Side-chain changes in a nanobody directed at an archaeal cyclophilin-like protein

The starting design is a 123-residue nanobody (VHH) that sits against a cyclophilin-like domain-containing protein from Archaea, mainly through its CDR3 loop. All structures and binding effects described here are computed, and none has been measured. Residues are numbered sequentially along each chain, without an antibody numbering scheme.

Target sequence: MKYRVILETKDGVLAVLIIDGIKAPLCTSKLIGNIPSKCRVYRIGEGLVEIPLGASSILEKPTTRVEVGDVFYSPSTKSIYIALKSQRLTRRVTILGRLEHDEYLHTLRNLKEGLRVNIKVEAQ

Starting design: QVKLEESGGGSVQAGGSLRLSCAASGHISSNYDMGWFRQVPGKEREGVARIEGSGGVPWYADSVRDRFTISQDNAKNTVYLQMNSLKLEDTAIYYCTLVHPLLVDNDDSFQVWGQGTQVTVSS

A model of the two together, with the target as the first chain:
């Protein structure tokens, strides 16, 4: 089952994440239960956007490699991330899915630090 | 905005000890690691030590392992670097930084830098 997770700001949709419950069903199940939510999002260096949900979940099919547009979860920070470049990480993470469209990368790469977002699952 | 302030630098004879402190103020996203880097003029910055914000697990560069000890006081948002058995090659400007726990040590991993504190080791 796929979920459309929408990050909204005052100015409209910042990004849409496609989280695939088949890739990491247990990790995804725990995270979806914490939505809707609000948080501030951060650009981390040039390679990540951090969405600090503060939600506990698990490693599932863990990896240290992410590709541009990947959406993944780290238990060490209790946060969801969007990869802005392909890279190797220092800790294992759970891949959840991808950005819906690569066009979101432009806006995310220019993200104003600490931008407030509402996070919701679009009804299917 | 996060601000880092280093202190504790100075001059010491080889074999001596110094203790550096770094205080972080402002709003800090949880679970960042804190670390120390150093730079000899004309050379690239190099990682010295870092400590995991959530678990307190330290990491050390091979050149300082067993001589330097990193520790933290999370109630004060402060990290310390105890430097023992100092050598001439430890002479550098020491910087405190916040380090994202998922990123490898390089210039991209450093989110906030302090102003630096000079350590000078003489024979």
């Amino acid at each position: 089952m796929k979920y459309r997770v929408i990050l909204e700001t005052k100015d409209g949709v910042l990004a849409v994440l496609i989280i695939d419950g088949i890739k990491a069903p247990l990790c995804t199940s725990k995270l979806i239960g914490n939505i809707p939510s609000k948080c501030r999002v951060y650009r981390i260096g040039e390679g990540l956007v951090e969405i600090p949900l503060g939600a506990s979940s698990i490693l599932e099919k863990p990896t240290t490699r992410v590709e541009v547009g990947d959406v993944f979860y780290s238990p060490s920070t209790k946060s969801i991330y969007i990869a802005l470049k392909s890279q190797r990480l220092t800790r294992r993470v759970t891949i959840l899915g991808r950005l819906e469209h690569d066009e979101y990368l432009h806006t995310l790469r220019n993200l104003k630090e600490g931008l407030r977002v509402n996070i919701k699952v679009e009804a299917q | 905005q996060v601000k880092l302030e280093e202190s504790g630098g100075g001059s010491v004879q080889a074999g001596g000890s110094l203790r550096l402190s770094c205080a972080a103020s402002g709003h800090i996203s949880s679970n960042y690691d804190m670390g120390w880097f150093r730079q000899v003029p004309g050379k690239e910055r190099e990682g010295v030590a870092r400590i995991e914000g959530s678990g307190g697990v330290p990491w050390y560069a091979d050149s300082v392992r067993d001589r330097f000890t990193i520790s933290q006081d999370n109630a004060k948002n402060t990290v310390y670097l105890q430097m023992n058995s100092l050598k001439l090659e430890d002479t550098a400007i020491y910087y405190c930084t916040l380090v994202h726990p998922l990123l490898v040590d390089n210039d991209d991993s450093f989110q906030v830098w302090g102003q630096g504190t000079q350590v000078t080791v003489s024979s």

In CDR3, His100 rests against the target's Ile44 and Tyr81 and hydrogen bonds to Glu50 and Tyr81. The binder's Pro101 lies on Thr77, Leu102 on Leu48, Ser74 and Tyr81, Leu103 on Ile44 and Leu48, Val104 on Thr90, and Gln111 on Ile44. The loop's backbone hydrogen bonds to the target's Thr90 and Arg91. Elsewhere, the binder's Asn31 bonds to the backbone of Ser76, while its Asp33 and Glu52 form salt bridges with Arg91, close to its own like-charged Arg50. Each trial alters the template, meaning the best design so far, which is initially the starting design.

Trial 1 combines N31T in CDR1 with L102F in CDR3, and predicted engagement with the target likely fades. The variant cannot be placed reliably, so its contacts are unknown. Threonine may miss the bond that Asn31 makes to the target's Ser76, or a rigid phenyl ring may fit poorly where Leu102 meets Leu48, Ser74 and Tyr81.

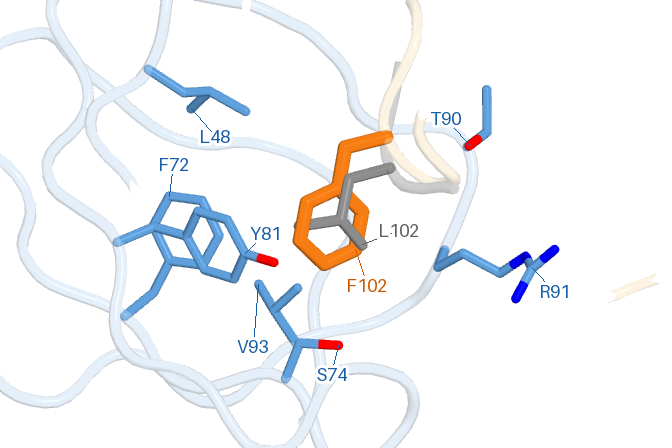
L102F near the target's Leu48, Ser74, Tyr81 and Thr90, with the old side chain gray, the new one orange and target residues blue. In every panel, a dashed line is a polar contact in that particular model; some don't hold up in repeat predictions, and the text doesn't count them.

Trial 2 introduces H100M and Q111V, both in CDR3, and the pair is predicted to harm binding. Again no dependable pose emerges. Methionine is greasy enough for the target's Ile44 but cannot reproduce histidine's hydrogen bonds to Glu50 and Tyr81. The shorter valine may also lose touch with Ile44, so neither change can be blamed alone.

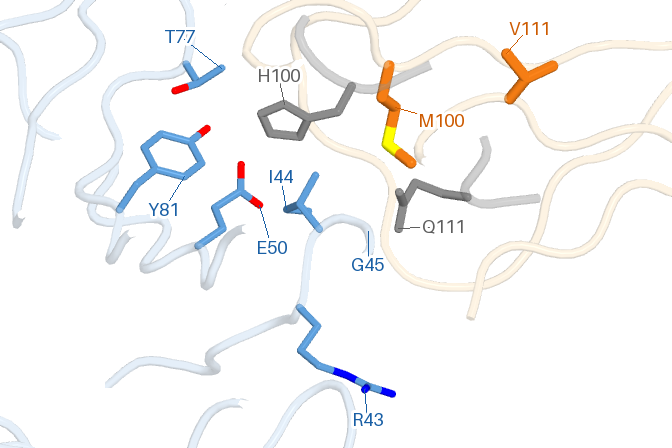
H100M and Q111V with the target's Ile44, Gly45, Glu50 and Tyr81.

Carrying P101E and L102T, the binder in trial 3 forms a weaker modelled interaction than the template does. Its position on the target is uncertain. Glutamate replaces the rigid ring that lies on the target's Thr77, and threonine offers Leu48 and Tyr81 less nonpolar surface. Either might unsettle the backbone bonds to Thr90.

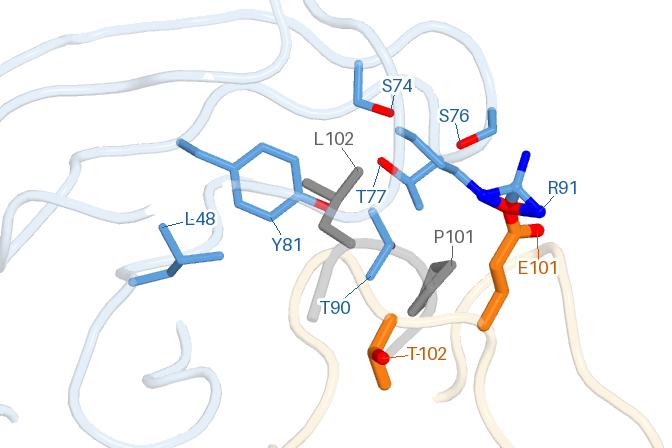
P101E and L102T with the target's Leu48, Ser74, Thr77, Tyr81, Thr90 and Arg91.

In trial 4, the P101G and L102H variant is predicted to bind less favorably than the template. It too lacks a trustworthy pose. Glycine loosens the backbone and removes the ring from the target's Thr77, while histidine brings a polar ring against Tyr81, both plausible costs.

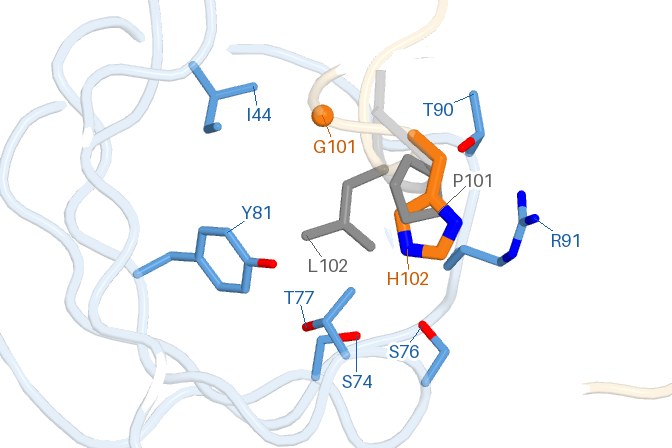
P101G and L102H with the target's Ser74, Thr77, Tyr81 and Thr90.

Trial 5 pairs S54V in CDR2 with V104P in CDR3, and modelled engagement likely intensifies. Ser54 has no consistent partner, whereas Val54 grazes the target's Ser76. Pro104 rests on Thr90 as valine does, and its ring may stiffen the loop beside the backbone bonds. The two contributions cannot be separated, and both changes enter the template.

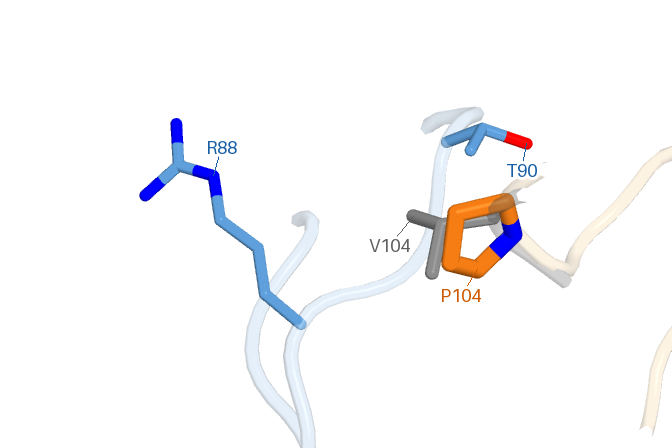
V104P with the target's Arg88 and Thr90.

Trial 6 tests L102W alone, which is predicted to be very harmful. In the template, Leu102 fits against the target's Ser74 and Tyr81 while its backbone bonds to Thr90. The variant has no credible pose, suggesting that the bulky indole cannot share this space while the backbone stays in register.

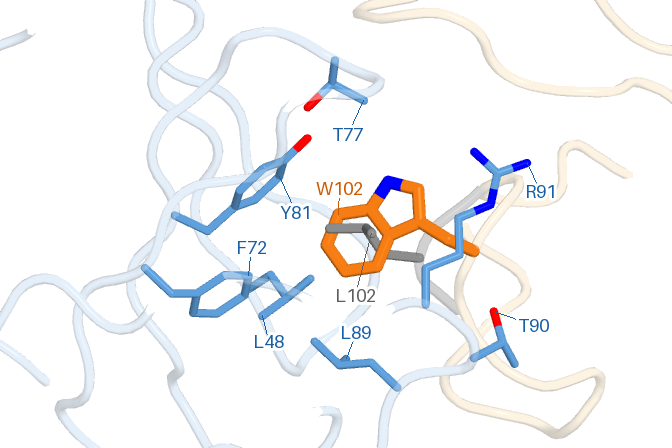
L102W with the target's Leu48, Phe72, Tyr81, Thr90 and Arg91.

With Y32K in CDR1, the binder in trial 7 is expected to interact more weakly than the template. The template's Tyr32 hydrogen bonds to the target's Glu50, but lysine finds no lasting partner despite its complementary charge. The pose shifts, bringing the binder's His27 onto Tyr42 and Phe110 onto Ile44, apparently without making up the difference.

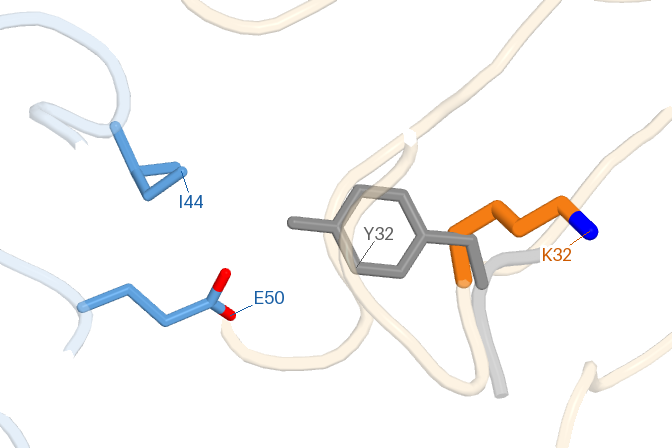
Y32K with the target's Ile44 and Glu50.

In trial 8, the N31T and P101L variant is computed to bind less favorably than the template. Like Asn31 in this template, Thr31 touches the target's Thr77, and it adds packing and a hydrogen bond with Glu50. Leu101 keeps proline's contacts with Thr77 and Thr90 and reaches Arg91, while the binder's Phe110 settles on Ile44 and Gly45. These gains do not explain the result, although lost proline rigidity might.

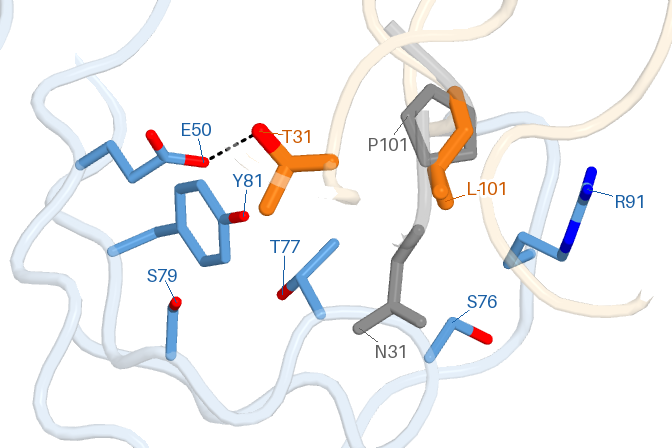
N31T and P101L with the target's Glu50, Thr77, Tyr81 and Arg91.

Trial 9 combines Y32L with Q111F, and predicted engagement likely grows stronger. Leu32 gives up the hydrogen bond to the target's Glu50, and Phe111 makes no persistent contact where glutamine brushes Ile44. The contacts therefore leave the gain unexplained, though they show that the Tyr32 bond can be spared in this combination. Both changes are carried forward.

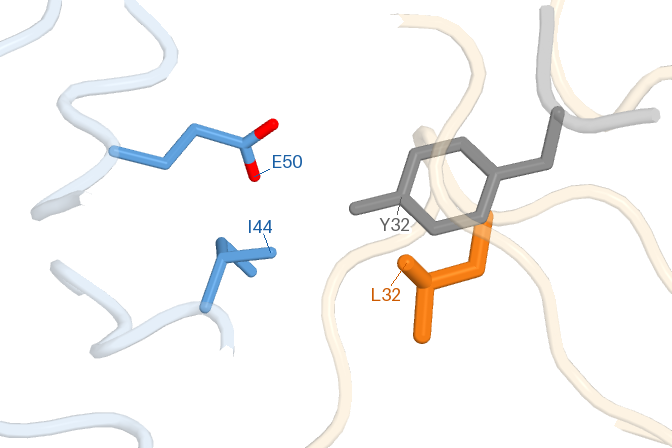
Y32L with the target's Ile44 and Glu50.

Trial 10 makes S29D and N31Y in CDR1, a pair predicted to be detrimental. In the updated template, Ser29 lies on the target's Tyr42 and bonds to Glu50, while Asn31 bonds to Glu50 and Ser79. Asp29 loses both of serine's contacts, perhaps repelled by Glu50. Tyr31 keeps the Glu50 bond and the Thr77 contact but loses Ser79. The binder's Asp33 and Glu52 regain salt bridges with Arg91 as Leu102 leaves that residue, but these evidently do not compensate.

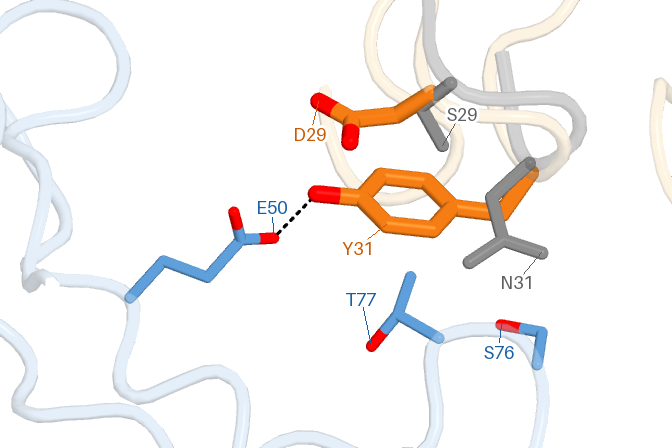
S29D and N31Y with the target's Glu50, Ser76 and Thr77, the old binder laid onto the new pose.

Carrying P104G and F110I in CDR3, the binder in trial 11 forms a modelled interaction that roughly matches the template's. Gly104 only skims the target's Thr90, and Ile110 loses phenylalanine's packing on Ile44 and Gly45. These contacts appear dispensable, unless the two changes offset each other. The template is retained.

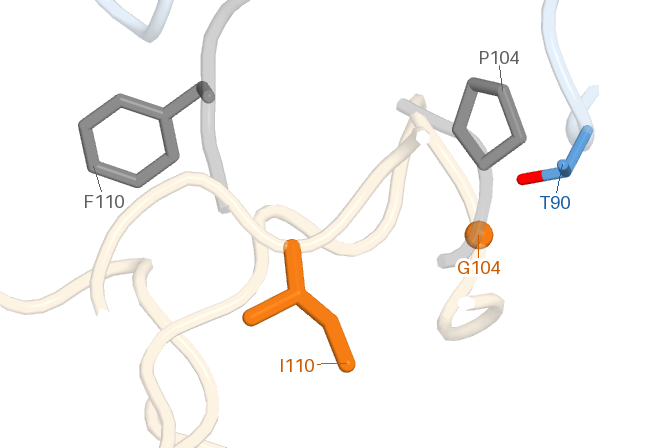
P104G and F110I with the target's Thr90, the old binder laid onto the new pose.

In trial 12, the L102R variant is predicted to bind far less favorably than the template. Leu102 here nestles against the target's Ser74, Tyr81 and Arg91, and the variant has no reliable placement. A long, positive side chain is probably ill suited to a snug site bordered by another arginine.

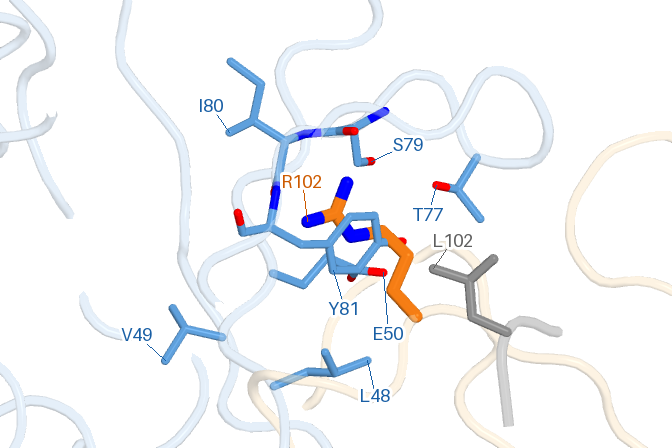
L102R with the target's Leu48, Glu50, Ser79 and Tyr81, the variant laid onto the earlier design's pose.

Trial 13 makes V57S in CDR2, and modelled engagement likely strengthens. Neither residue makes regular contact with the target, so the interface offers no explanation. A polar side chain may simply suit this part of the loop. Ser57 joins the template.

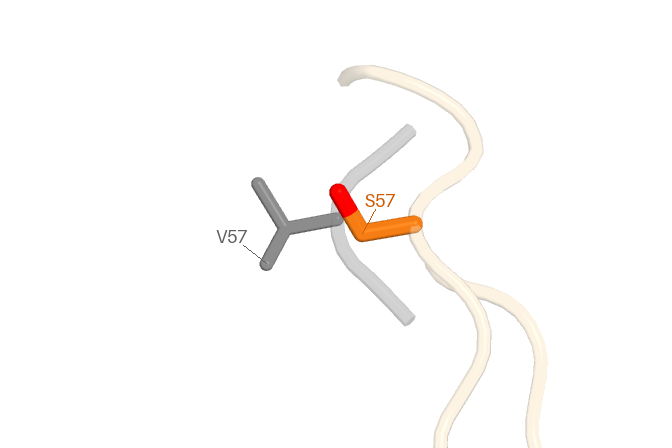
V57S, with no target residue close enough to be drawn.

Trial 14 makes S109G in CDR3, which is predicted to benefit binding. Position 109 stays off the target, but backbone hydrogen bonds appear from the binder's Pro101 to Arg91 and from its Asp108 to Lys85. Glycine may allow a bend that seats the loop better, and it is kept.

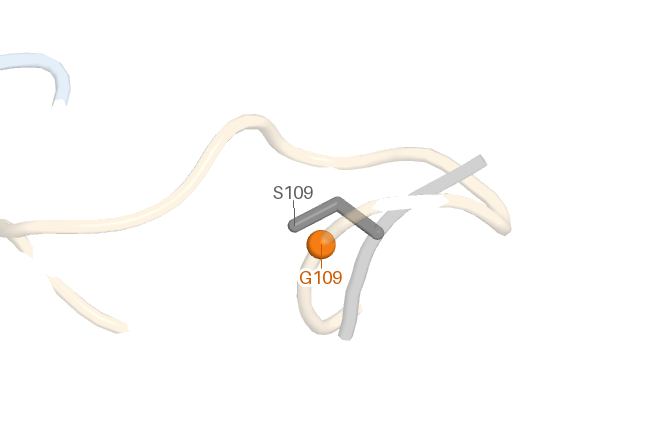
S109G, with no target residue close enough to be drawn.

With G55S in CDR2 and V99G in CDR3, the binder in trial 15 is expected to interact more strongly than the template. Neither position engages the target before or after, yet the interface rearranges. The binder's Val2 meets Glu113, His27 bonds to Arg40, and Pro101 packs against Thr77, while Leu103 leaves Leu48, Asp108 leaves Lys85, and Phe110 leaves Ile44. Added freedom just before His100 is one possible cause, although neither change is tested alone. Both are adopted.

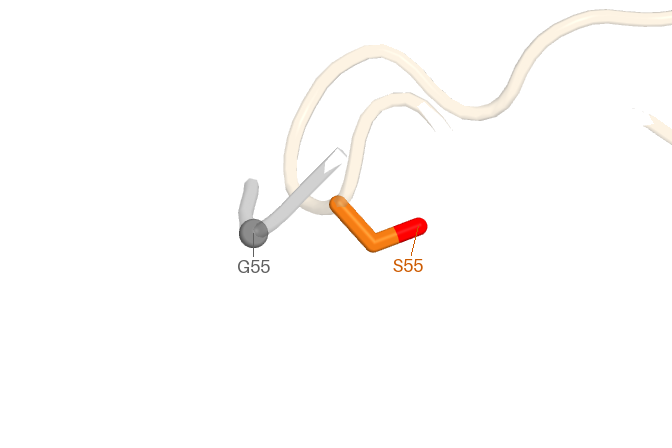
G55S, with no target residue close enough to be drawn.

In trial 16, the N31R and F111W variant is computed to bind less favorably than the template. Arg31 keeps the bond to the target's Ser79 and adds contacts with Pro52 and the Thr77 backbone, but it lies against Glu50 without asparagine's hydrogen bond. Trp111 covers Ile44 and Gly45, as Phe111 now does. The lost bond or the extra bulk at either position may be responsible.

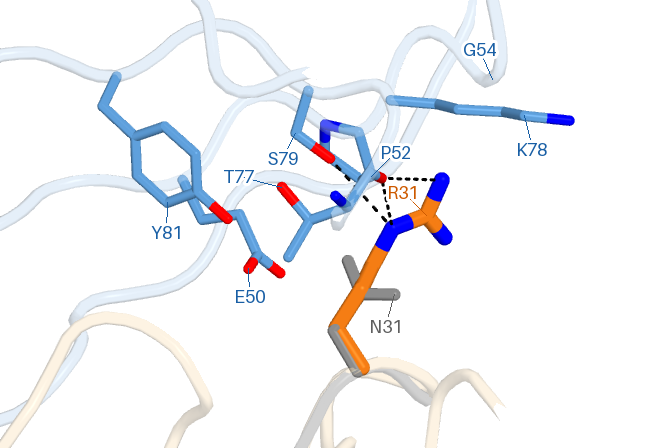
N31R with the target's Glu50, Pro52, Thr77 and Ser79.

The best design overall is the one from trial 15, carrying Y32L, S54V, G55S, V57S, V99G, V104P, S109G and Q111F. Its predicted binding is far better than that of the starting design, and its interface is modelled with confidence.

Final design: QVKLEESGGGSVQAGGSLRLSCAASGHISSNLDMGWFRQVPGKEREGVARIEGVSGSPWYADSVRDRFTISQDNAKNTVYLQMNSLKLEDTAIYYCTLGHPLLPDNDDGFFVWGQGTQVTVSS

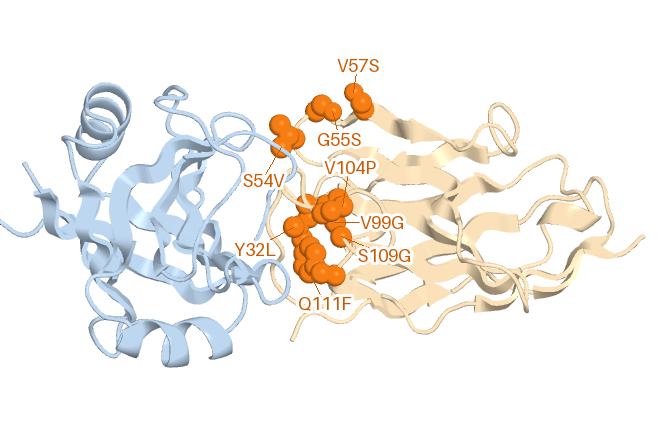
The whole final complex, with the target pale blue, the binder pale orange and side chains that differ from the start as orange spheres.

The predictions favor a binder that preserves the CDR3 core. His100 supplies a ring that both packs on the target's Ile44 and Tyr81 and hydrogen bonds to Glu50 and Tyr81. Pro101 provides a compact, rigid contact with Thr77, and Leu102 a medium-sized aliphatic side chain for Phe72, Ser74 and Tyr81, while their backbone bonds to Thr90 and Arg91. In CDR1, the small polar Ser29 and Asn31 suit Glu50 and Ser79. At the margins, the binder's Phe111 covers Ile44 and Gly45, Pro104 rests on Thr90, His27 meets Arg40 and Val2 meets Glu113.

The predictions most clearly disfavor tryptophan or arginine at binder position 102, and also lysine at 32. Every replacement at 29, 31, 100 or 101 fares worse as well, though only in paired changes. Salt bridges to the target's Arg91 appear unnecessary, and added contacts do not guarantee a gain. The favored changes lie around the core, including serine at 57 and glycine at 109, which presumably act through the shape of the loops.